# Substitutions in a nanobody against a cupin domain protein

The target was an (S)-ureidoglycine aminohydrolase cupin domain-containing protein.

Target sequence: MSITQLSTSLRQQDMQAIGPVTNLGAIIESGDVQAYALGTFGAPTDPVSAGYFGVTRGVFRMTYPFNEQATVVHGVVKLTDVAAGTSVTYRAGDSWFVTQGTEVLWEIESDFFIKHFFAVVK

Starting nanobody, numbered sequentially along the chain: EVQLVESGGGVVQPGGSLRLSCAASGFDIEVSFMYWYRQAAGIERELIATIGLFGSIKYVDSVKGRFTISRDNSENTMYLQMNSLRAEDTGLYYCARSFVFRVDEKYWGQGTLVTVSS

The predicted pose of the binder on its target:
């Protein structure tokens, strides 16, 4: 069996609570930003991995440990590429690609936000 | 305060086994990248095994099939089962932790000595 369904109706309750985003090494700028995860393939230390990532409202910074394609499943986020100073707002159905090493500011503009990501470590 | 304390090192004959422990406090190992490194005298630390989020595991070729990394999230402890030990496995064994979003900022234990000799 080689096909895994990736639900677009996933909810916060379907995900594992993993504590504040500071547990992942992010820096919180504002809000009580709590993180949630559900793996769909491999794990983040694998050359290839995929999963859902969810967070509550707030603002945080992180540096990407992998190249990532992501699609928004639920909610609204504004991502700022810190080095470039450019921002884009993403909503459900929108996607991005981000390269490993990019520092990104996340502004979660909904009560809860969920993406599905596909990650490749170079 | 983040602390990592290794234990279980000792002297063992070639072909023998040891089980190392890394007790963690101040963070949850389940949400971190955790590593075993070793250091032989006069050599830089060598990564030998990694366990990450959702329990994913990697080994370097020199230990693959002989060493097994595992964790017990309820005890917040990582293990390294070392079988079929060889003289070249002698060294100081360290556990380490990194954040998922800051993988190059590692926090280290103090190490436990493994000596493989007859």
């Amino acid at each position: 069996m080689s096909i895994t369904q990736l639900s677009t109706s996933l909810r916060q309750q379907d995900m594992q609570a993993i504590g504040p985003v500071t547990n992942l090494g992010a820096i919180i700028e504002s809000g009580d930003v709590q993180a949630y995860a559900l793996g769909t393939f491999g794990a983040p230390t694998d050359p290839v991995s995929a999963g859902y990532f969810g967070v509550t409202r707030g603002v945080f910074r992180m540096t990407y440990p992998f190249n990532e394609q992501a699609t928004v499943v639920h909610g609204v986020v504004k991502l700022t590429d810190v080095a470039a100073g450019t921002s884009v707002t993403y909503r459900a159905g929108d996607s991005w690609f981000v390269t490993q090493g990019t520092e990104v500011l996340w502004e979660i503009e909904s009560d809860f936000f969920i993406k599905h990501f596909f990650a490749v470590v170079k | 305060e983040v602390q990592l304390v290794e234990s279980g090192g000792g002297v063992v004959q070639p072909g023998g086994s040891l089980r190392l422990s890394c007790a963690a406090s101040g963070f949850d190992i389940e949400v971190s990248f955790m590593y075993w490194y070793r250091q032989a005298a006069g050599i830089e630390r060598e990564l030998i095994a990694t366990i990450g989020l959702f329990g994913s595991i990697k080994y370097v070729d020199s230990v693959k099939g002989r060493f097994t990394i595992s964790r017990d999230n309820s005890e917040n402890t990582m293990y390294l089962q070392m079988n079929s030990l060889r003289a070249e496995d002698t060294g100081l064994y360290y556990c380490a932790r990194s954040f998922v979003f800051r993988v190059d900022e590692k926090y280290w234990g103090q190490g436990t000595l493994v000596t493989v000799s007859s």

All structures and binding outcomes described here were predicted computationally rather than measured.

Design 1. Arg102Asn and Glu105Pro were made together in the binder's CDR3. Arg102 had hydrogen-bonded to the backbone of target Gly25, while Glu105 had no consistent partner. Binding was expected to decrease relative to the starting sequence. No reliable bound structure emerged, and the two effects could not be separated.

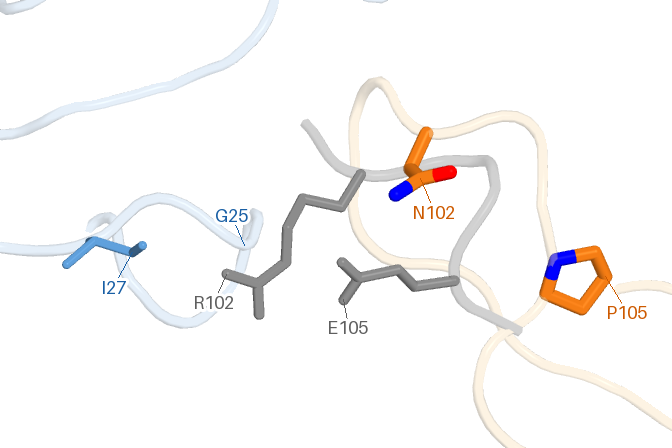
Arg102Asn and Glu105Pro overlaid on the earlier pose near target Gly25 and Ile27, with old side chains gray, new ones orange and target residues blue. In every panel, a dashed line is a polar contact in that particular model; a bond that most other predictions lack is treated as absent in the text.

Design 2. Phe54Leu and Lys58Tyr changed CDR2 of the parent sequence, meaning the best design so far. Phe54 had rested on target Ala37, Leu38, Gly39 and Pro44, and Lys58 had formed a salt bridge with target Asp46. On this prediction, the pair would weaken binding. The binder's placement was uncertain; losing the ring, the charge or both may have been responsible.

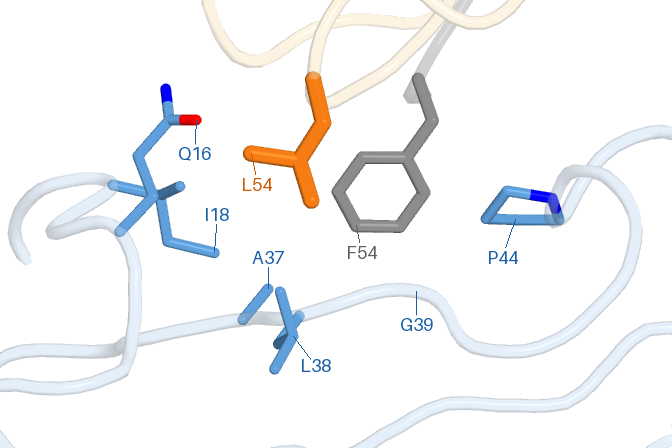
Phe54Leu beside target Ala37, Leu38, Gly39 and Pro44.

Design 3. Phe101Tyr added a hydroxyl to a CDR3 ring lying among target Leu24, Gly25, Ala26, Phe53 and Met62. The variant was predicted to be less able to bind. It gave no dependable structure, but this largely nonpolar patch may accommodate a hydroxyl poorly.

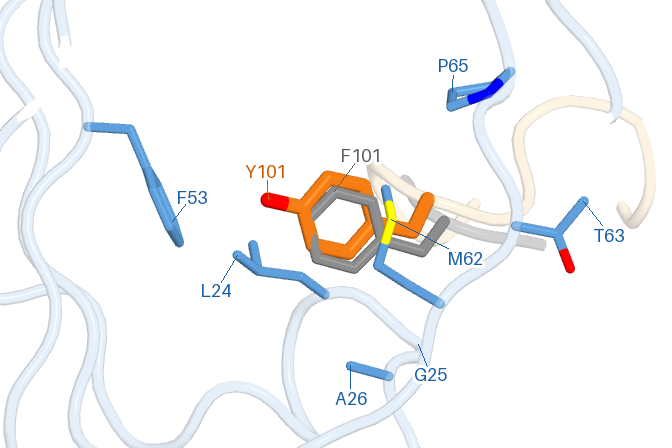
Phe101Tyr among target Leu24, Ala26, Phe53 and Met62.

Design 4. Phe33Asn replaced a CDR1 ring that had touched target Pro44 and Thr45. The modelled binder appeared to bind more tightly, and this became the parent sequence. Asn33 kept the Thr45 contact, and binder Tyr35 joined it as the pose shifted, although binder Val100 and Phe101 lost backbone hydrogen bonds to target Leu24. A smaller side chain probably let the binder settle differently against the target loop.

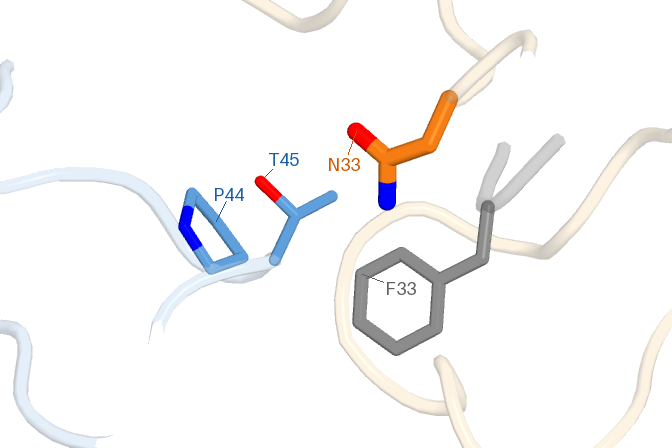
Phe33Asn beside target Pro44 and Thr45.

Design 5. Thr50His in CDR2 was paired with Val100Pro in CDR3. Thr50 had touched target Thr45; Val100 had touched target Leu24 and shared a backbone hydrogen bond with target Asn23. Binding was expected to increase, and both were carried forward. His50 only grazed Thr45, while Pro100 stayed on Leu24 without the bond to Asn23. Binder Leu53 and Phe54 reached target Pro44, which may have helped, but this comparison could credit neither substitution alone.

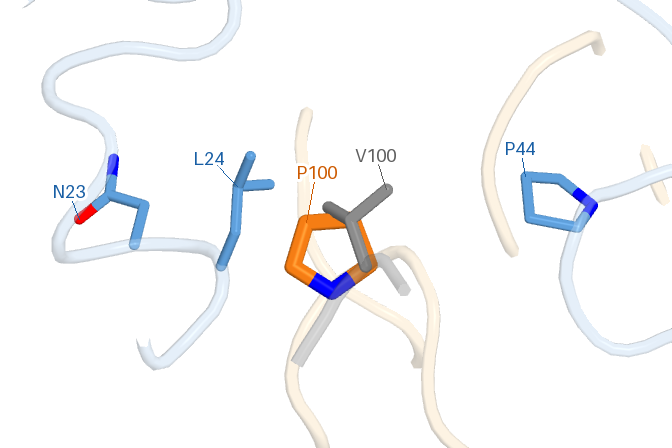
Val100Pro near target Asn23, Leu24 and Pro44.

Design 6. Phe54Val shortened the CDR2 side chain covering target Ala37 to Gly39 and Pro44. On this prediction, binding would be much weaker. No trustworthy complex resulted. Short, branched valine probably could not span a surface that suited a flat ring.

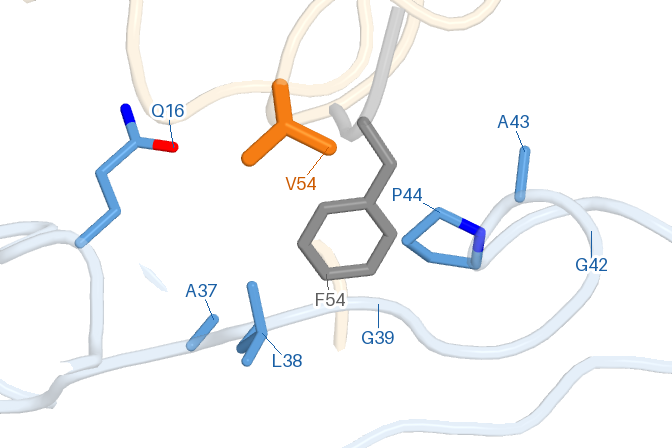
Phe54Val facing target Ala37, Leu38, Gly39 and Pro44.

Design 7. Pro100Val returned valine to the CDR3 position touching target Leu24. The binder was predicted to be better able to bind, making this the parent sequence. Val100 regained its backbone bond to target Asn23, plausibly because valine has the amide hydrogen that proline lacks. Binder Asn33 and Tyr35 met target Thr45 again, and His50 hydrogen-bonded to it. Only Thr50His now distinguished this sequence from design 4, so the histidine accounted for the predicted gain over that design.

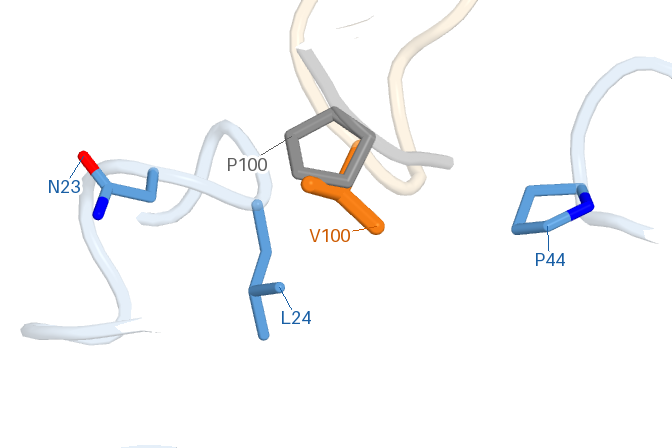
Pro100Val near target Asn23, Leu24 and Pro44.

Design 8. Arg102Glu reversed a CDR3 charge. Arg102 had by now been bonding backbone to backbone with target Leu24 and lying against target Gly25, Met62, Thr63 and Pro65. The modelled binder appeared to bind far less tightly. It could not be placed reliably, but a carboxylate may be costly to bury against this uncharged surface.

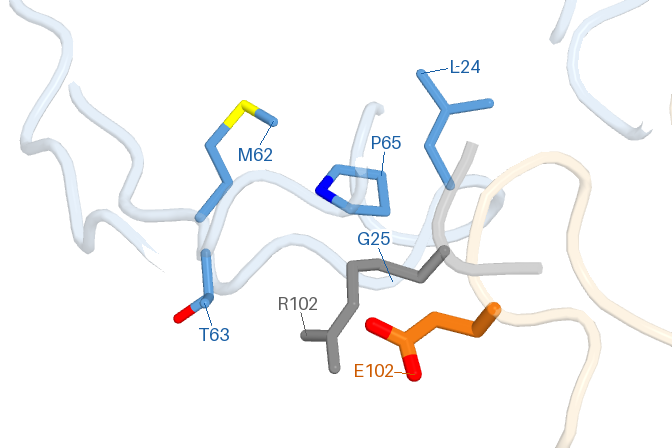
Arg102Glu beside target Gly25, Met62, Thr63 and Pro65.

Design 9. Tyr35Ile changed a CDR1 residue that had leaned on target Thr45. Binding was expected to fall sharply relative to the parent sequence. No clear pose emerged. That modest contact hardly explains so large an effect; the tyrosine may also have supported neighboring binder loops.

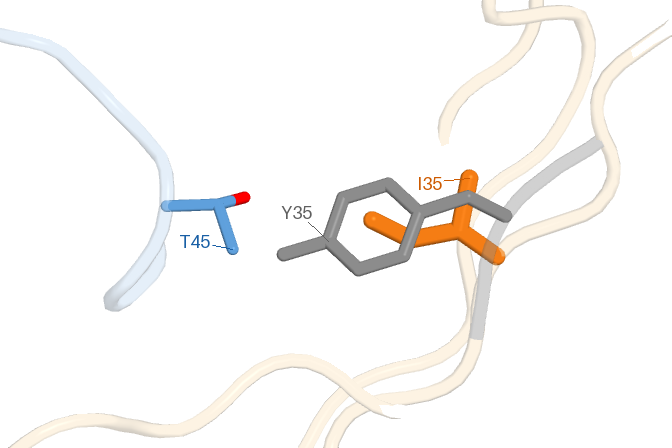
Tyr35Ile beside target Thr45.

Design 10. Arg102Tyr put a ring where the CDR3 arginine had lain along target Gly25, Met62, Thr63 and Pro65. The prediction indicated much weaker binding. Tyr102 hydrogen-bonded to the Thr63 backbone but missed Met62 and Pro65. Binder Phe101 lost its backbone bond to target Leu24, and His50 its bond to target Thr45, suggesting that fitting the rigid ring disturbed other contacts.

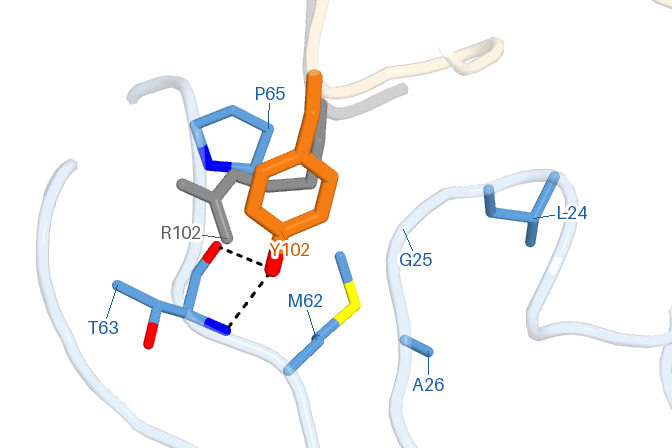
Arg102Tyr near target Leu24, Gly25, Met62 and Thr63.

Design 11. Phe99Ser removed a CDR3 ring from target Asn23, Leu24 and Gly25. This was predicted to leave the binder less able to bind. Ser99 touched only Leu24, hydrogen-bonding to its backbone, and binder Val100 lost its bond to Asn23. The new polar contact apparently could not replace the ring's broad coverage.

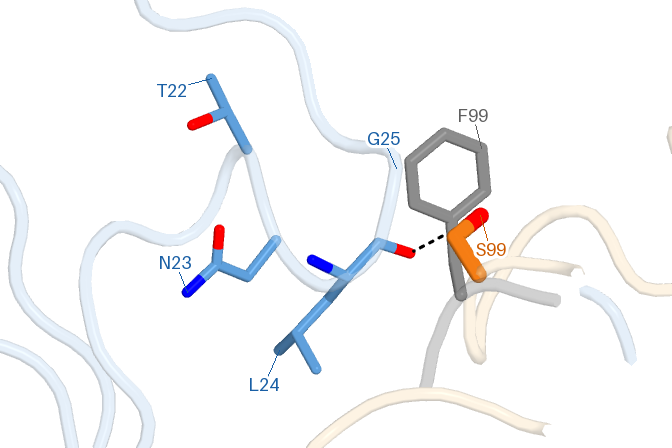
Phe99Ser along target Thr22 to Gly25.

Design 12. Phe99Arg placed a long, charged side chain where the ring had covered target Asn23 to Gly25. In the model, the binder appeared to bind less tightly. Arg99 hydrogen-bonded to the backbone of target Thr22 but left Leu24, while binder Asn33, Tyr35 and His50 lost interactions with target Thr45. Length seemed a poor replacement for an aromatic face.

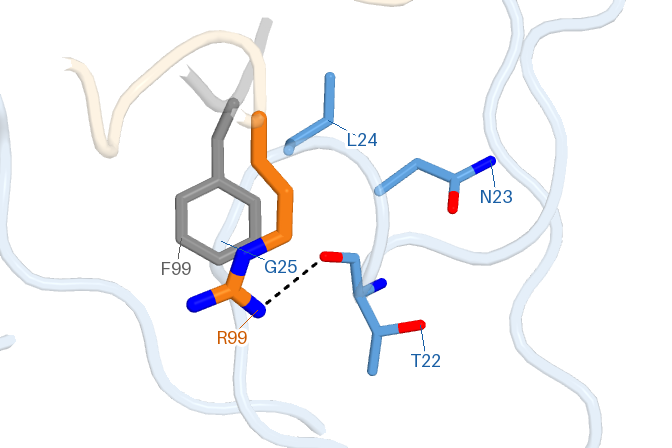
Phe99Arg along target Thr22 to Gly25.

Design 13. Val100Trp enlarged the CDR3 residue that had touched target Leu24 and bonded to the backbone of target Asn23. Binding was expected to decrease greatly. No reliable complex was obtained, but tryptophan was probably too bulky where the two backbones approached so closely.

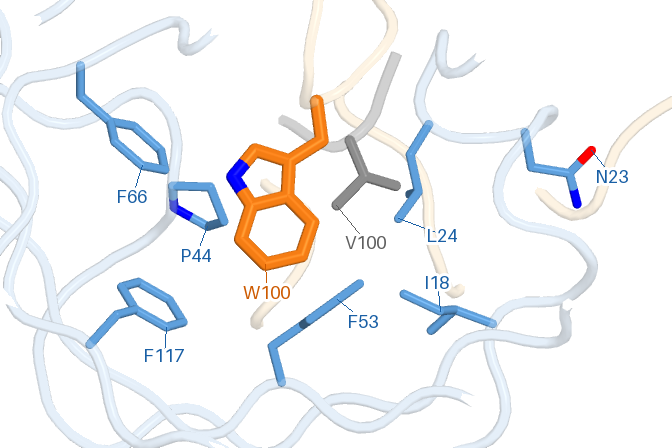
Val100Trp among target Asn23, Leu24, Pro44 and Phe53.

Design 14. Val103Pro altered a CDR3 residue that had touched target Pro44 and Thr45. On this prediction, binding would be stronger, and the variant became the parent sequence. Pro103 lay against target Pro65 instead. Binder Leu53 and Val100 reached Pro44 and Val31 reached target Asn23, although Tyr35 and His50 lost interactions with Thr45. Proline may have stiffened the loop in a suitable shape.

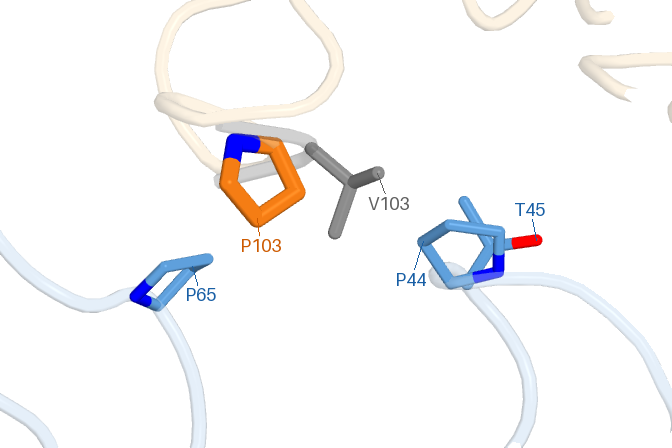
Val103Pro with target Pro44, Thr45 and Pro65.

Design 15. Asn33Tyr put a ring at the CDR1 position touching target Thr45. The modelled binder appeared to bind far less tightly. Tyr33 contacted target Pro44 as well as Thr45, as phenylalanine once had, while binder Leu53 lost Pro44. Both rings fared worse than asparagine, suggesting that bulk here hindered the surrounding fit.

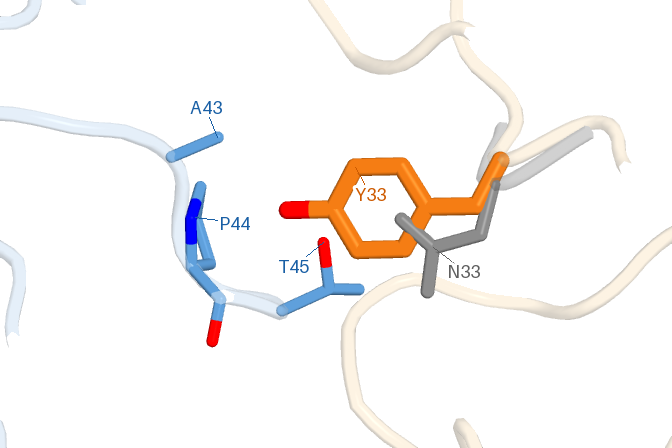
Asn33Tyr beside target Ala43, Pro44 and Thr45.

Design 16. Phe54Leu, this time alone, replaced the CDR2 ring spanning target Ala37 to Gly39, Ala43 and Pro44. Binding was expected to decrease relative to the parent sequence. Leu54 merely brushed target Gln16 and Ala37 to Gly39. As with valine, hydrophobicity without the ring's breadth seemed insufficient.

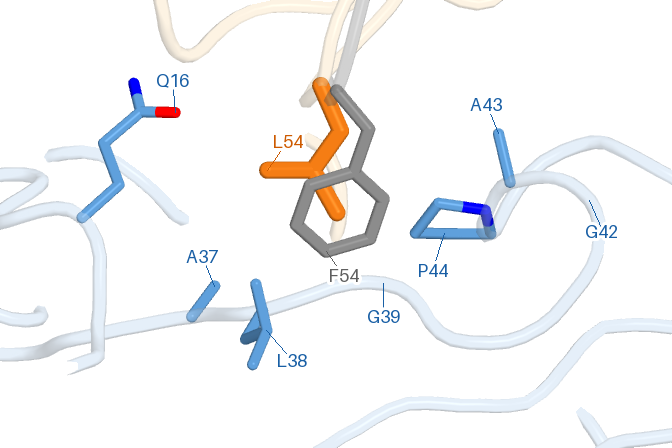
Phe54Leu facing target Gln16, Ala37 to Gly39 and Pro44.

Design 17. Arg102Ser shortened a CDR3 residue whose only contact in this parent sequence was a hydrogen bond to the backbone of target Gly25. Predicted binding was essentially no different, and the substitution was not kept. Ser102 had no persistent partner. Arginine thus seemed dispensable, at least beside Pro103, and glutamate and tyrosine may have suffered more from what they introduced than from what they removed.

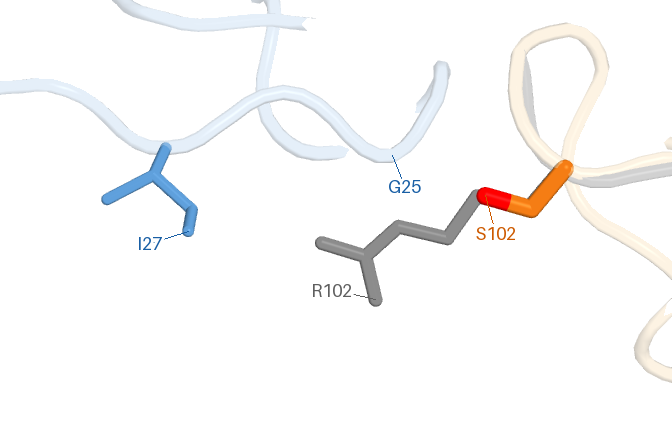
Arg102Ser near target Gly25 and Ile27.

Design 18. Phe99Tyr added a hydroxyl to the CDR3 ring on target Asn23, Leu24 and Gly25. The binder was predicted to be about as able to bind, and phenylalanine stayed. Tyr99 touched the same residues, consistent with the shared aromatic face being what mattered.

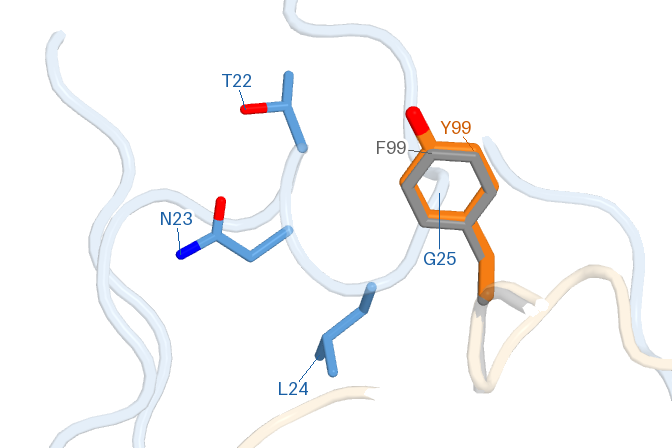
Phe99Tyr along target Thr22 to Gly25.

Design 19. Phe101Leu replaced the CDR3 ring against target Leu24, Ala26 and Met62. The modelled binder appeared to bind about as tightly, leaving the parent sequence unchanged. Leu101 kept those contacts and the backbone bond to Leu24, and also reached target Gly25 and Pro65. Nonpolar character seemed more important here than aromaticity.

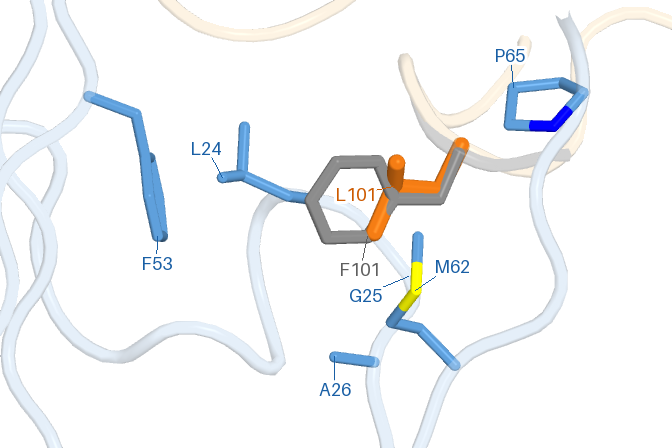
Phe101Leu among target Leu24, Ala26, Met62 and Pro65.

The best overall was design 14, which carried Phe33Asn, Thr50His and Val103Pro. It had a confidently modelled interface and was predicted to bind far better than the starting nanobody.

Final sequence: EVQLVESGGGVVQPGGSLRLSCAASGFDIEVSNMYWYRQAAGIERELIAHIGLFGSIKYVDSVKGRFTISRDNSENTMYLQMNSLRAEDTGLYYCARSFVFRPDEKYWGQGTLVTVSS

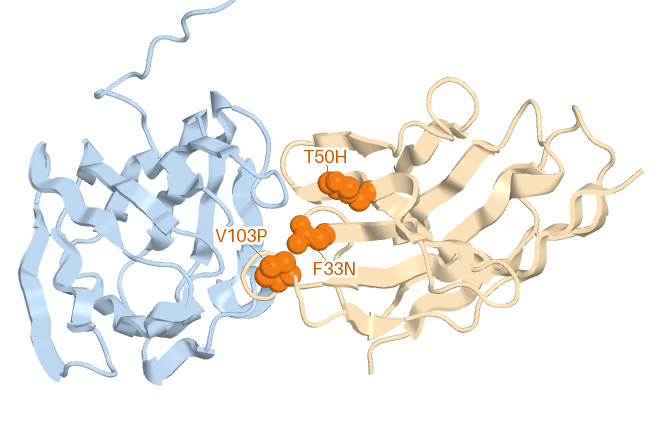
The final complex, with the target pale blue, the binder pale orange and the side chains changed from the start as orange spheres.

Against this target, the predictions favored an interface carried by binder residues 99 to 101 along target Asn23 to Ala26, and by Phe54 across target Ala37 to Gly39 and Pro44. They preferred aromatic rings at binder positions 54 and 99, compact valine at 100, nonpolar phenylalanine or leucine at 101, and proline at 103. Near target Thr45, they favored small, polar asparagine at 33, tyrosine at 35 and histidine at 50. Binder Lys58 retained its salt bridge to target Asp46 but was never varied alone.

The predictions disfavored rings at binder position 33, isoleucine at 35, smaller aliphatic residues at 54, serine or arginine at 99, tryptophan at 100 and tyrosine at 101. Position 102 tolerated serine once Pro103 was present, whereas glutamate and tyrosine, tried before that substitution, carried large predicted costs.